# Reading a minibinder's interface with a Mur ligase domain

The surface this minibinder covers is a short helical stretch, several neighboring loops and a little of one strand. It belongs to a bacterial Mur ligase C-terminal domain-containing protein. Every structure and binding verdict here comes from computation rather than experiment.

Target: MGRWQTIGNNPRIVCDTGHNEAGIAQILEQINSIPYKKLHIVFGVVDDKNIDSILTMLPKEATYYFCKASIPRALDEKILFEKAAKFNLNGNSFKNVELALESARQNAQKEDFIFVGGSTFVVADLLELGS

Starting binder: MTEEEYLAELERLEAELARLTPEIKAEYEPEDLGYPLFIIEGYKEEMANAPPSEHRKITRAYVRTLKVLRHFYRISQRQKRALRNQ

Predicted complex (target, then binder):
Amino acid sequence: MGRWQTIGNNPRIVCDTGHNEAGIAQILEQINSIPYKKLHIVFGVVDDKNIDSILTMLPKEATYYFCKASIPRALDEKILFEKAAKFNLNGNSFKNVELALESARQNAQKEDFIFVGGSTFVVADLLELGS
Amino acid sequence: MTEEEYLAELERLEAELARLTPEIKAEYEPEDLGYPLFIIEGYKEEMANAPPSEHRKITRAYVRTLKVLRHFYRISQRQKRALRNQ
Repeated sequence: MGRWQTIGNNPRIVCDTGHNEAGIAQILEQINSIPYKKLHIVFGVVDDKNIDSILTMLPKEATYYFCKASIPRALDEKILFEKAAKFNLNGNSFKNVELALESARQNAQKEDFIFVGGSTFVVADLLELGS
Repeated sequence: MTEEEYLAELERLEAELARLTPEIKAEYEPEDLGYPLFIIEGYKEEMANAPPSEHRKITRAYVRTLKVLRHFYRISQRQKRALRNQ
């Protein structure tokens, strides 16, 4: 599965297709093992069944860039942002992965870390930008 | 790429993943192997519910996503073989 792929440096940018509680927990463990100054998380989801449990797990100290993948059934980025605010996750919403990642890059210093994920569709949209 | 070309590619990917299903099911969590197959079922549901004006966009997104999953699955298989041979 598409696990922990570095797609950029300075700052380091990693994507991962993990989307359930077990996958997110593994991603967070890996993030915690990396030395970085600040953490930026580009995040979008498709299935909202377990979104509250996922949002509870996410680190509150990160800066969030919520986005919607390019399929119609992906969760609206403003709705995701509003849900996340109830869990004290700070950030903004963006119409797509490109705009979210660009904002994260503009806010990040080279010692920071950017993670992109929450859905395989987000990762797929991200990799289309690189092609 | 035209919608017809995307649909042909989607069928090809579905068939390829179906041929791998027995071994893949043994090596992945049910959601990982079922994830490509669940994505294919989700694609059929979204196409049935979407107006024709959305069909090209939906097909393109799903083909792209299945290609990403296949790519990372093949990387994972190479890594498992390398570890087994150590």

The 86-residue binder rests mainly on its second and third helices. They cover the target's helical patch from Thr120 to Glu128 and reach the target loops carrying Met1, His19 and Ser70 to Arg73. All replacements are in the binder, and each mutant is built from and compared with the incumbent, the best design so far.

## Mutant 1

Is predicted binding lower or higher after changing aspartate 32 to valine and threonine 65 to methionine?

Prediction: Lower. Binder Thr65 sits against target Thr120 and Phe121, while binder Asp32 has no lasting partner. The mutant cannot be placed reliably. Methionine may be too long for this spot, though either replacement could be responsible.

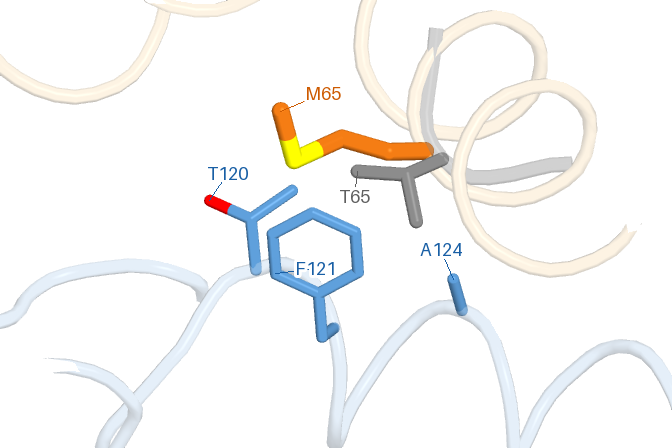
Threonine 65 to methionine beside target Thr120, Phe121 and Ala124, with the old side chain gray, the new one orange and target residues blue. Dashes in these pictures mark polar contacts in a single prediction; the text follows the consensus of the predictions, so the two can differ.

## Mutant 2

Is modelled binding preserved, improved or reduced on changing lysine 57 to serine and arginine 60 to asparagine?

Prediction: Reduced. On the binder's third helix, Lys57 only grazes target Ser70, but Arg60 forms a salt bridge with target Glu128. No dependable complex emerges, perhaps because short, neutral asparagine cannot sustain that charge pair.

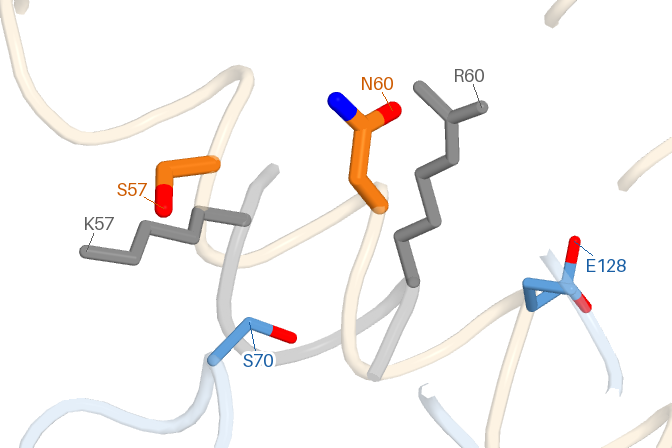
Lysine 57 to serine and arginine 60 to asparagine, with target Ser70 and Glu128.

## Mutant 3

How does changing glutamate 46 to tyrosine and threonine 65 to arginine affect expected affinity?

Prediction: Probably lowers it. Binder Glu46, on the second helix, lies against target Pro72 and Arg73 and hydrogen-bonds to the latter's backbone. Tyrosine removes the carboxylate, while arginine may crowd binder Thr65's place beside target Phe121. The new contacts are uncertain.

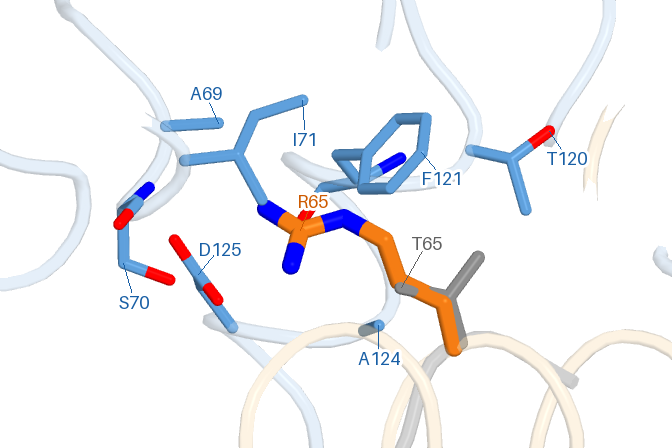
Threonine 65 to arginine, overlaid on the incumbent's pose near target Ile71, Thr120 and Phe121.

## Mutant 4

A quick check on tyrosine 35 to glutamine with glutamate 46 to isoleucine: computed gain, loss or wash?

Prediction: Loss. The binder's second helix gives up an aromatic ring against target His19 and Thr120, and isoleucine's side chain cannot hydrogen-bond to the backbone of target Arg73. Either could matter, and the mutant finds no convincing position.

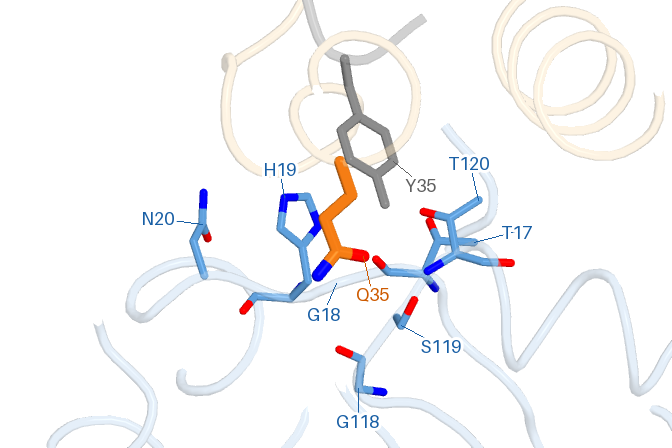
Tyrosine 35 to glutamine, overlaid on the incumbent's pose near target His19, Asn20 and Thr120.

## Mutant 5

What does changing isoleucine 58 to aspartate and phenylalanine 72 to leucine do to predicted binding?

Prediction: It erodes binding. Along the binder's third helix, Ile58 meets target Pro72, and Phe72 covers target Gln5 and Thr17. Charging one nonpolar contact and shrinking the other plausibly weakens packing, although the resulting arrangement is unresolved.

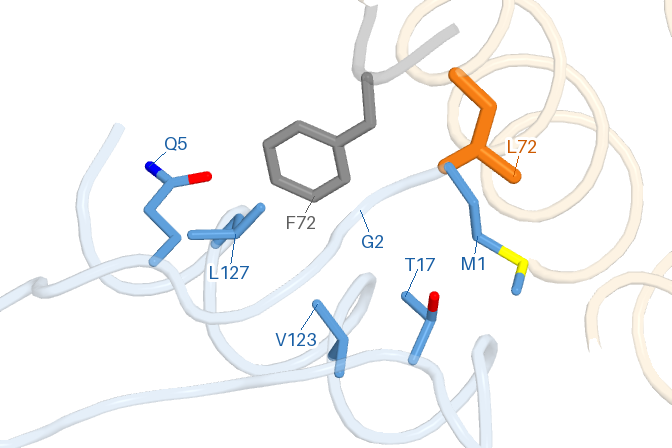
Phenylalanine 72 to leucine, overlaid on the incumbent's pose near target Gln5 and Thr17.

## Mutant 6

What happens to modelled recognition of the target on changing glutamate 46 to aspartate and leucine 83 to arginine?

Prediction: Recognition improves greatly, and this mutant becomes the incumbent. Binder Asp46 keeps glutamate's contacts with target Pro72 and Arg73, including the backbone hydrogen bond. Binder position 83 has no stable partner before or after.

Elsewhere, binder Phe38 gains packing against target Asp47, and binder Arg64 loses packing against target Asp125. The shorter acid may let the second helix sit more snugly, but neither replacement is tested alone.

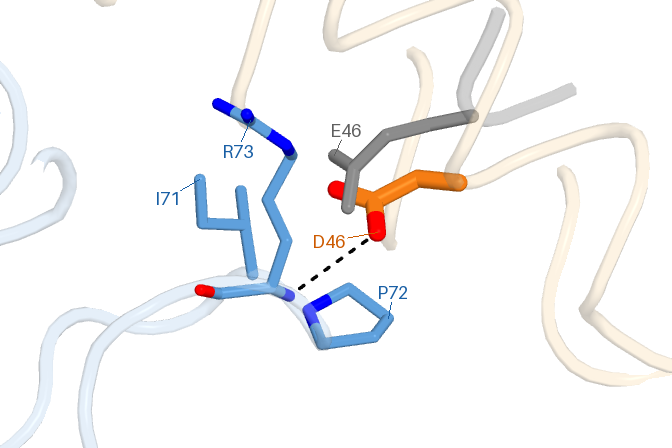
Glutamate 46 to aspartate beside target Ile71, Pro72 and Arg73.

## Mutant 7

Is predicted binding lower or higher after changing glycine 42 to aspartate and isoleucine 75 to tyrosine?

Prediction: Much lower. Binder Gly42 brushes target Arg73, and binder Ile75 leans on target Arg3. Both replacements add bulk, so crowding is a reasonable guess, with no trustworthy model of the complex to confirm it.

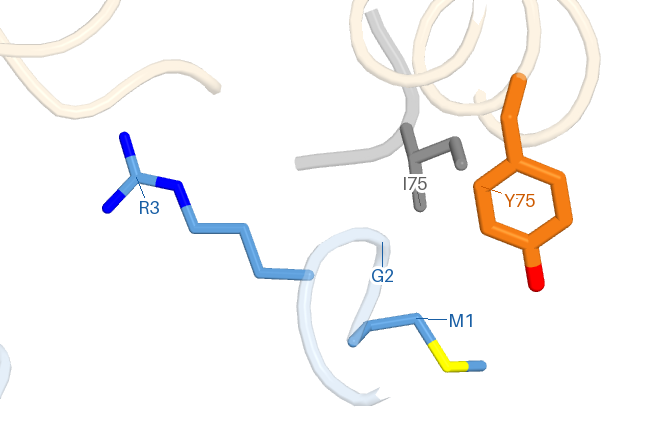
Isoleucine 75 to tyrosine beside target Met1, Gly2 and Arg3.

## Mutant 8

Is modelled binding preserved, improved or reduced on changing phenylalanine 38 to tyrosine and aspartate 46 to leucine?

Prediction: Sharply reduced. Binder Phe38 nestles against target Val46, Asp47 and Arg73, where an added hydroxyl may fit poorly. Leucine resembles aspartate in shape but lacks the oxygens to bond with target Arg73's backbone. The mutant has no clear docking position.

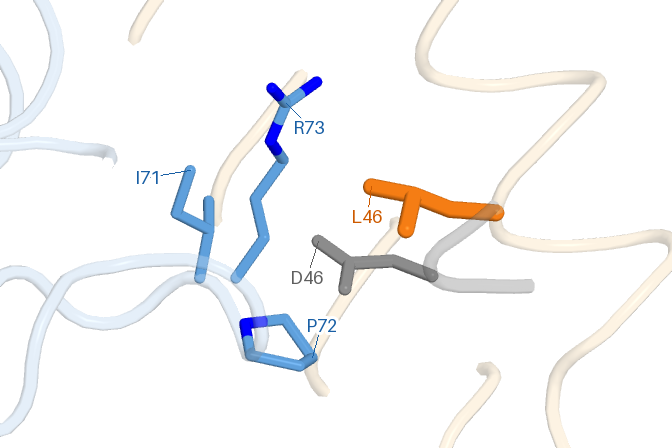
Aspartate 46 to leucine beside target Ile71, Pro72 and Arg73.

## Mutant 9

How does changing tyrosine 6 to alanine and leucine 69 to aspartate affect expected affinity?

Prediction: Probably raises it, and both replacements carry forward. Position 6, on the binder's first helix, makes no persistent contact in either form. Binder Leu69 only skims target Thr120 in the incumbent, and aspartate skims both that residue and target Met1. These faint contacts do not explain the gain.

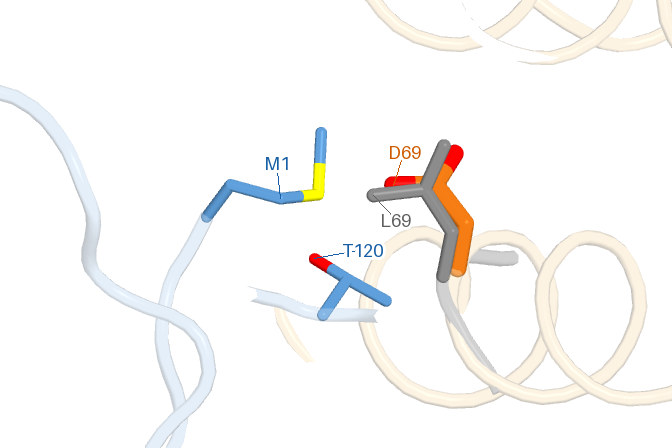
Leucine 69 to aspartate beside target Met1 and Thr120.

## Mutant 10

A quick check on phenylalanine 38 to glutamate with aspartate 46 to glutamine: computed gain, loss or wash?

Prediction: A large loss. Binder position 38 trades its packing against target Val46, Asp47 and Arg73 for a hydrogen bond to target His19. Binder Gln46 still touches target Arg73 but loses the backbone bond and the contact with target Pro72.

The binder shifts, picking up contacts with target Gly18 and Pro72 through other residues. Its Tyr35 leaves target Thr120, its Ile39 leaves target Phe121, and its Tyr62 stops hydrogen-bonding to target Arg73. This suggests that the ring, the acid or both hold the second helix in place.

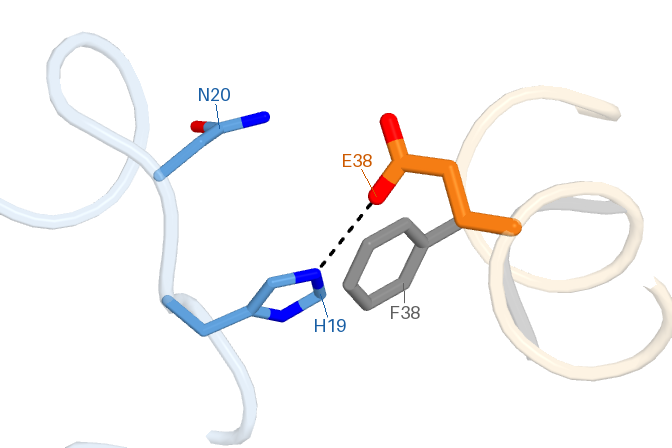
Phenylalanine 38 to glutamate near target His19 and Asn20, with the incumbent overlaid on the new pose.

## Mutant 11

Briefly, what does changing arginine 60 to glutamine and phenylalanine 72 to tyrosine do to predicted binding?

Prediction: It erodes binding severely. Binder Gln60 loses the salt bridge to target Glu128, and binder Tyr72 keeps none of phenylalanine's packing against target Arg3, Gln5 and Thr17. The hydrogen bond from binder Tyr62 to target Arg73 also disappears. The missing charge and the added hydroxyl are both plausible causes.

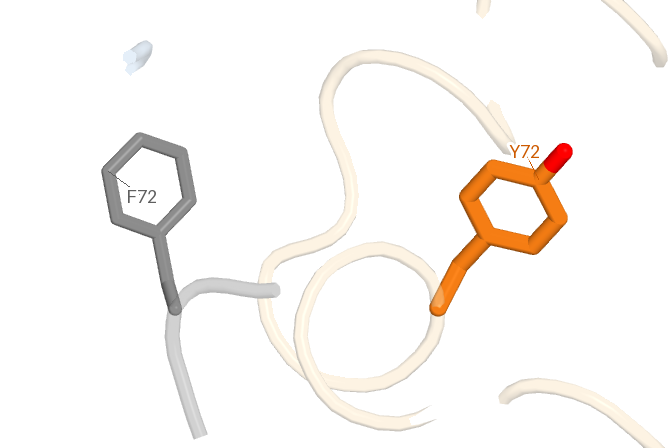
Phenylalanine 72 to tyrosine, with the incumbent overlaid on the new pose and no target residue near enough to draw.

## Mutant 12

How does modelled recognition respond to changing aspartate 46 to leucine and tyrosine 73 to valine?

Prediction: Recognition suffers badly. Binder Tyr73 has only a glancing contact with target Met1, whereas binder Asp46 holds the target loop at Pro72 and Arg73. No reliable complex forms. Suspicion falls on leucine, shared with mutant 8, though valine may contribute.

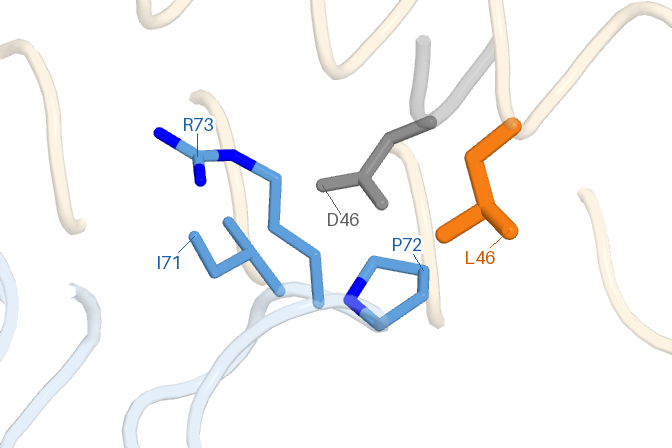
Aspartate 46 to leucine, overlaid on the incumbent's pose near target Ile71, Pro72 and Arg73.

## Mutant 13

Is predicted binding lower or higher after changing alanine 61 to valine and arginine 64 to leucine?

Prediction: Much lower. Binder Ala61 lightly touches target Ser70 and Ile71, and binder Arg64 lies along target Ala124 and Glu128. The mutant's placement is uncertain. Branched valine may crowd the loop, while leucine removes a positive charge beside an acidic patch.

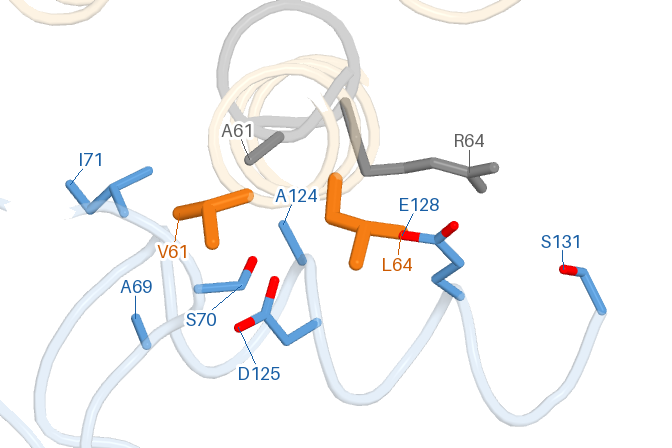
Alanine 61 to valine and arginine 64 to leucine, overlaid on the incumbent's pose near target Ser70, Ile71, Ala124 and Glu128.

## Mutant 14

Is modelled binding preserved, improved or reduced on changing aspartate 46 to tyrosine and aspartate 69 to glutamate?

Prediction: Greatly reduced. Binder position 69 keeps its charge and has only marginal contacts to lose, with target Met1 and Thr120. A large ring replacing the small acid beside target Pro72 and Arg73 seems the likelier cause, though the new contacts cannot be established.

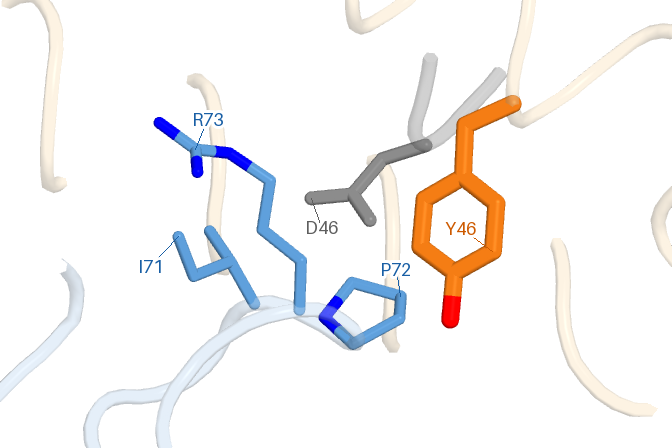
Aspartate 46 to tyrosine, overlaid on the incumbent's pose near target Ile71, Pro72 and Arg73.

## Mutant 15

How does changing tyrosine 35 to glutamate and serine 76 to glutamate affect expected affinity?

Prediction: Probably raises it, making this the new incumbent. Where tyrosine packs against target His19 and Thr120, binder Glu35 hydrogen-bonds to both and still rests on the histidine. Binder position 76, previously unengaged, gains a salt bridge with target Arg3.

Binder Glu45 also pairs with target Arg73, which loses its hydrogen bond to binder Tyr62. Both new acids find complementary partners, so either may account for the gain.

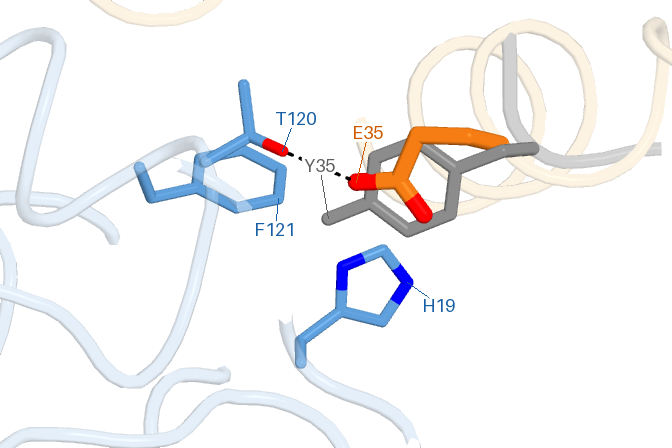
Tyrosine 35 to glutamate beside target His19, Thr120 and Phe121.

## Mutant 16

What happens to modelled recognition on changing aspartate 46 to tryptophan and tyrosine 62 to isoleucine?

Prediction: Recognition suffers greatly. Tryptophan puts a bulky ring where binder Asp46 bonds to target Arg73's backbone, and isoleucine may not reach target Ile71 and Phe121 as binder Tyr62 does. With no credible docked arrangement, both explanations remain inferences.

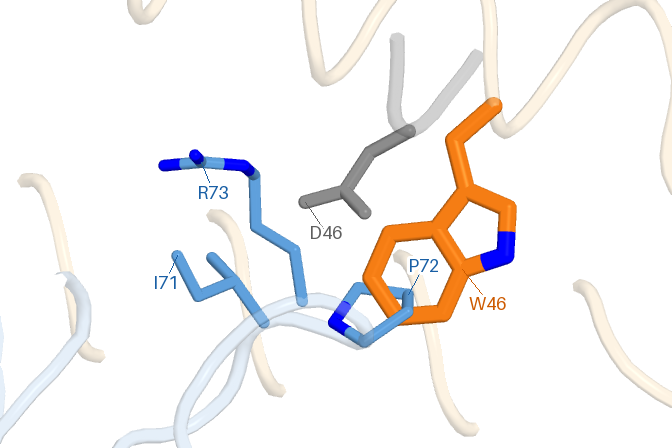
Aspartate 46 to tryptophan, overlaid on the incumbent's pose near target Ile71, Pro72 and Arg73.

## The resulting design

Mutant 15 is the best overall, with a confidently modelled interface and far better predicted binding than the start. It carries tyrosine 6 to alanine, tyrosine 35 to glutamate, glutamate 46 to aspartate, leucine 69 to aspartate, serine 76 to glutamate and leucine 83 to arginine.

Final binder: MTEEEALAELERLEAELARLTPEIKAEYEPEDLGEPLFIIEGYKEDMANAPPSEHRKITRAYVRTLKVDRHFYRIEQRQKRARRNQ

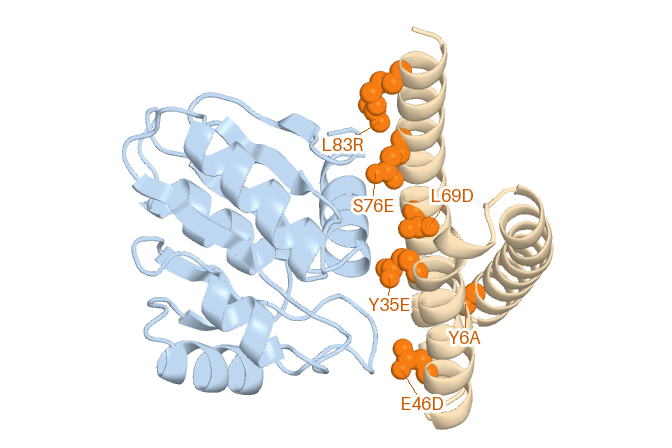
The whole final complex, with the target pale blue, the binder pale orange and side chains that differ from the start as orange spheres.

## What this target wants

On the binder's second helix, the predictions favor a short acid at 46 against target Pro72 and Arg73, and phenylalanine at 38 against target Val46, Asp47 and Arg73. Glutamate at binder position 35 suits the hydrogen-bonding groups of target His19 and Thr120.

On the third helix, they favor arginines at 60 and 64 facing the acidic patch of target Asp125 and Glu128, and an acid at 76 facing target Arg3. The favored designs also retain the binder's packing residues: nonpolar Ile58 on target Pro72, aromatic Tyr62 and compact Thr65 on target Phe121, and Phe72 on target Gln5 and Thr17.

The predictions argue against uncharged side chains at binder position 46, extra bulk at 42, 61 or 65, losing either interface arginine, and replacing the phenylalanines at 38 or 72, even with tyrosine. Because every mutant combines two replacements, each preference is an inference, with the most consistent support for keeping an acid at binder position 46.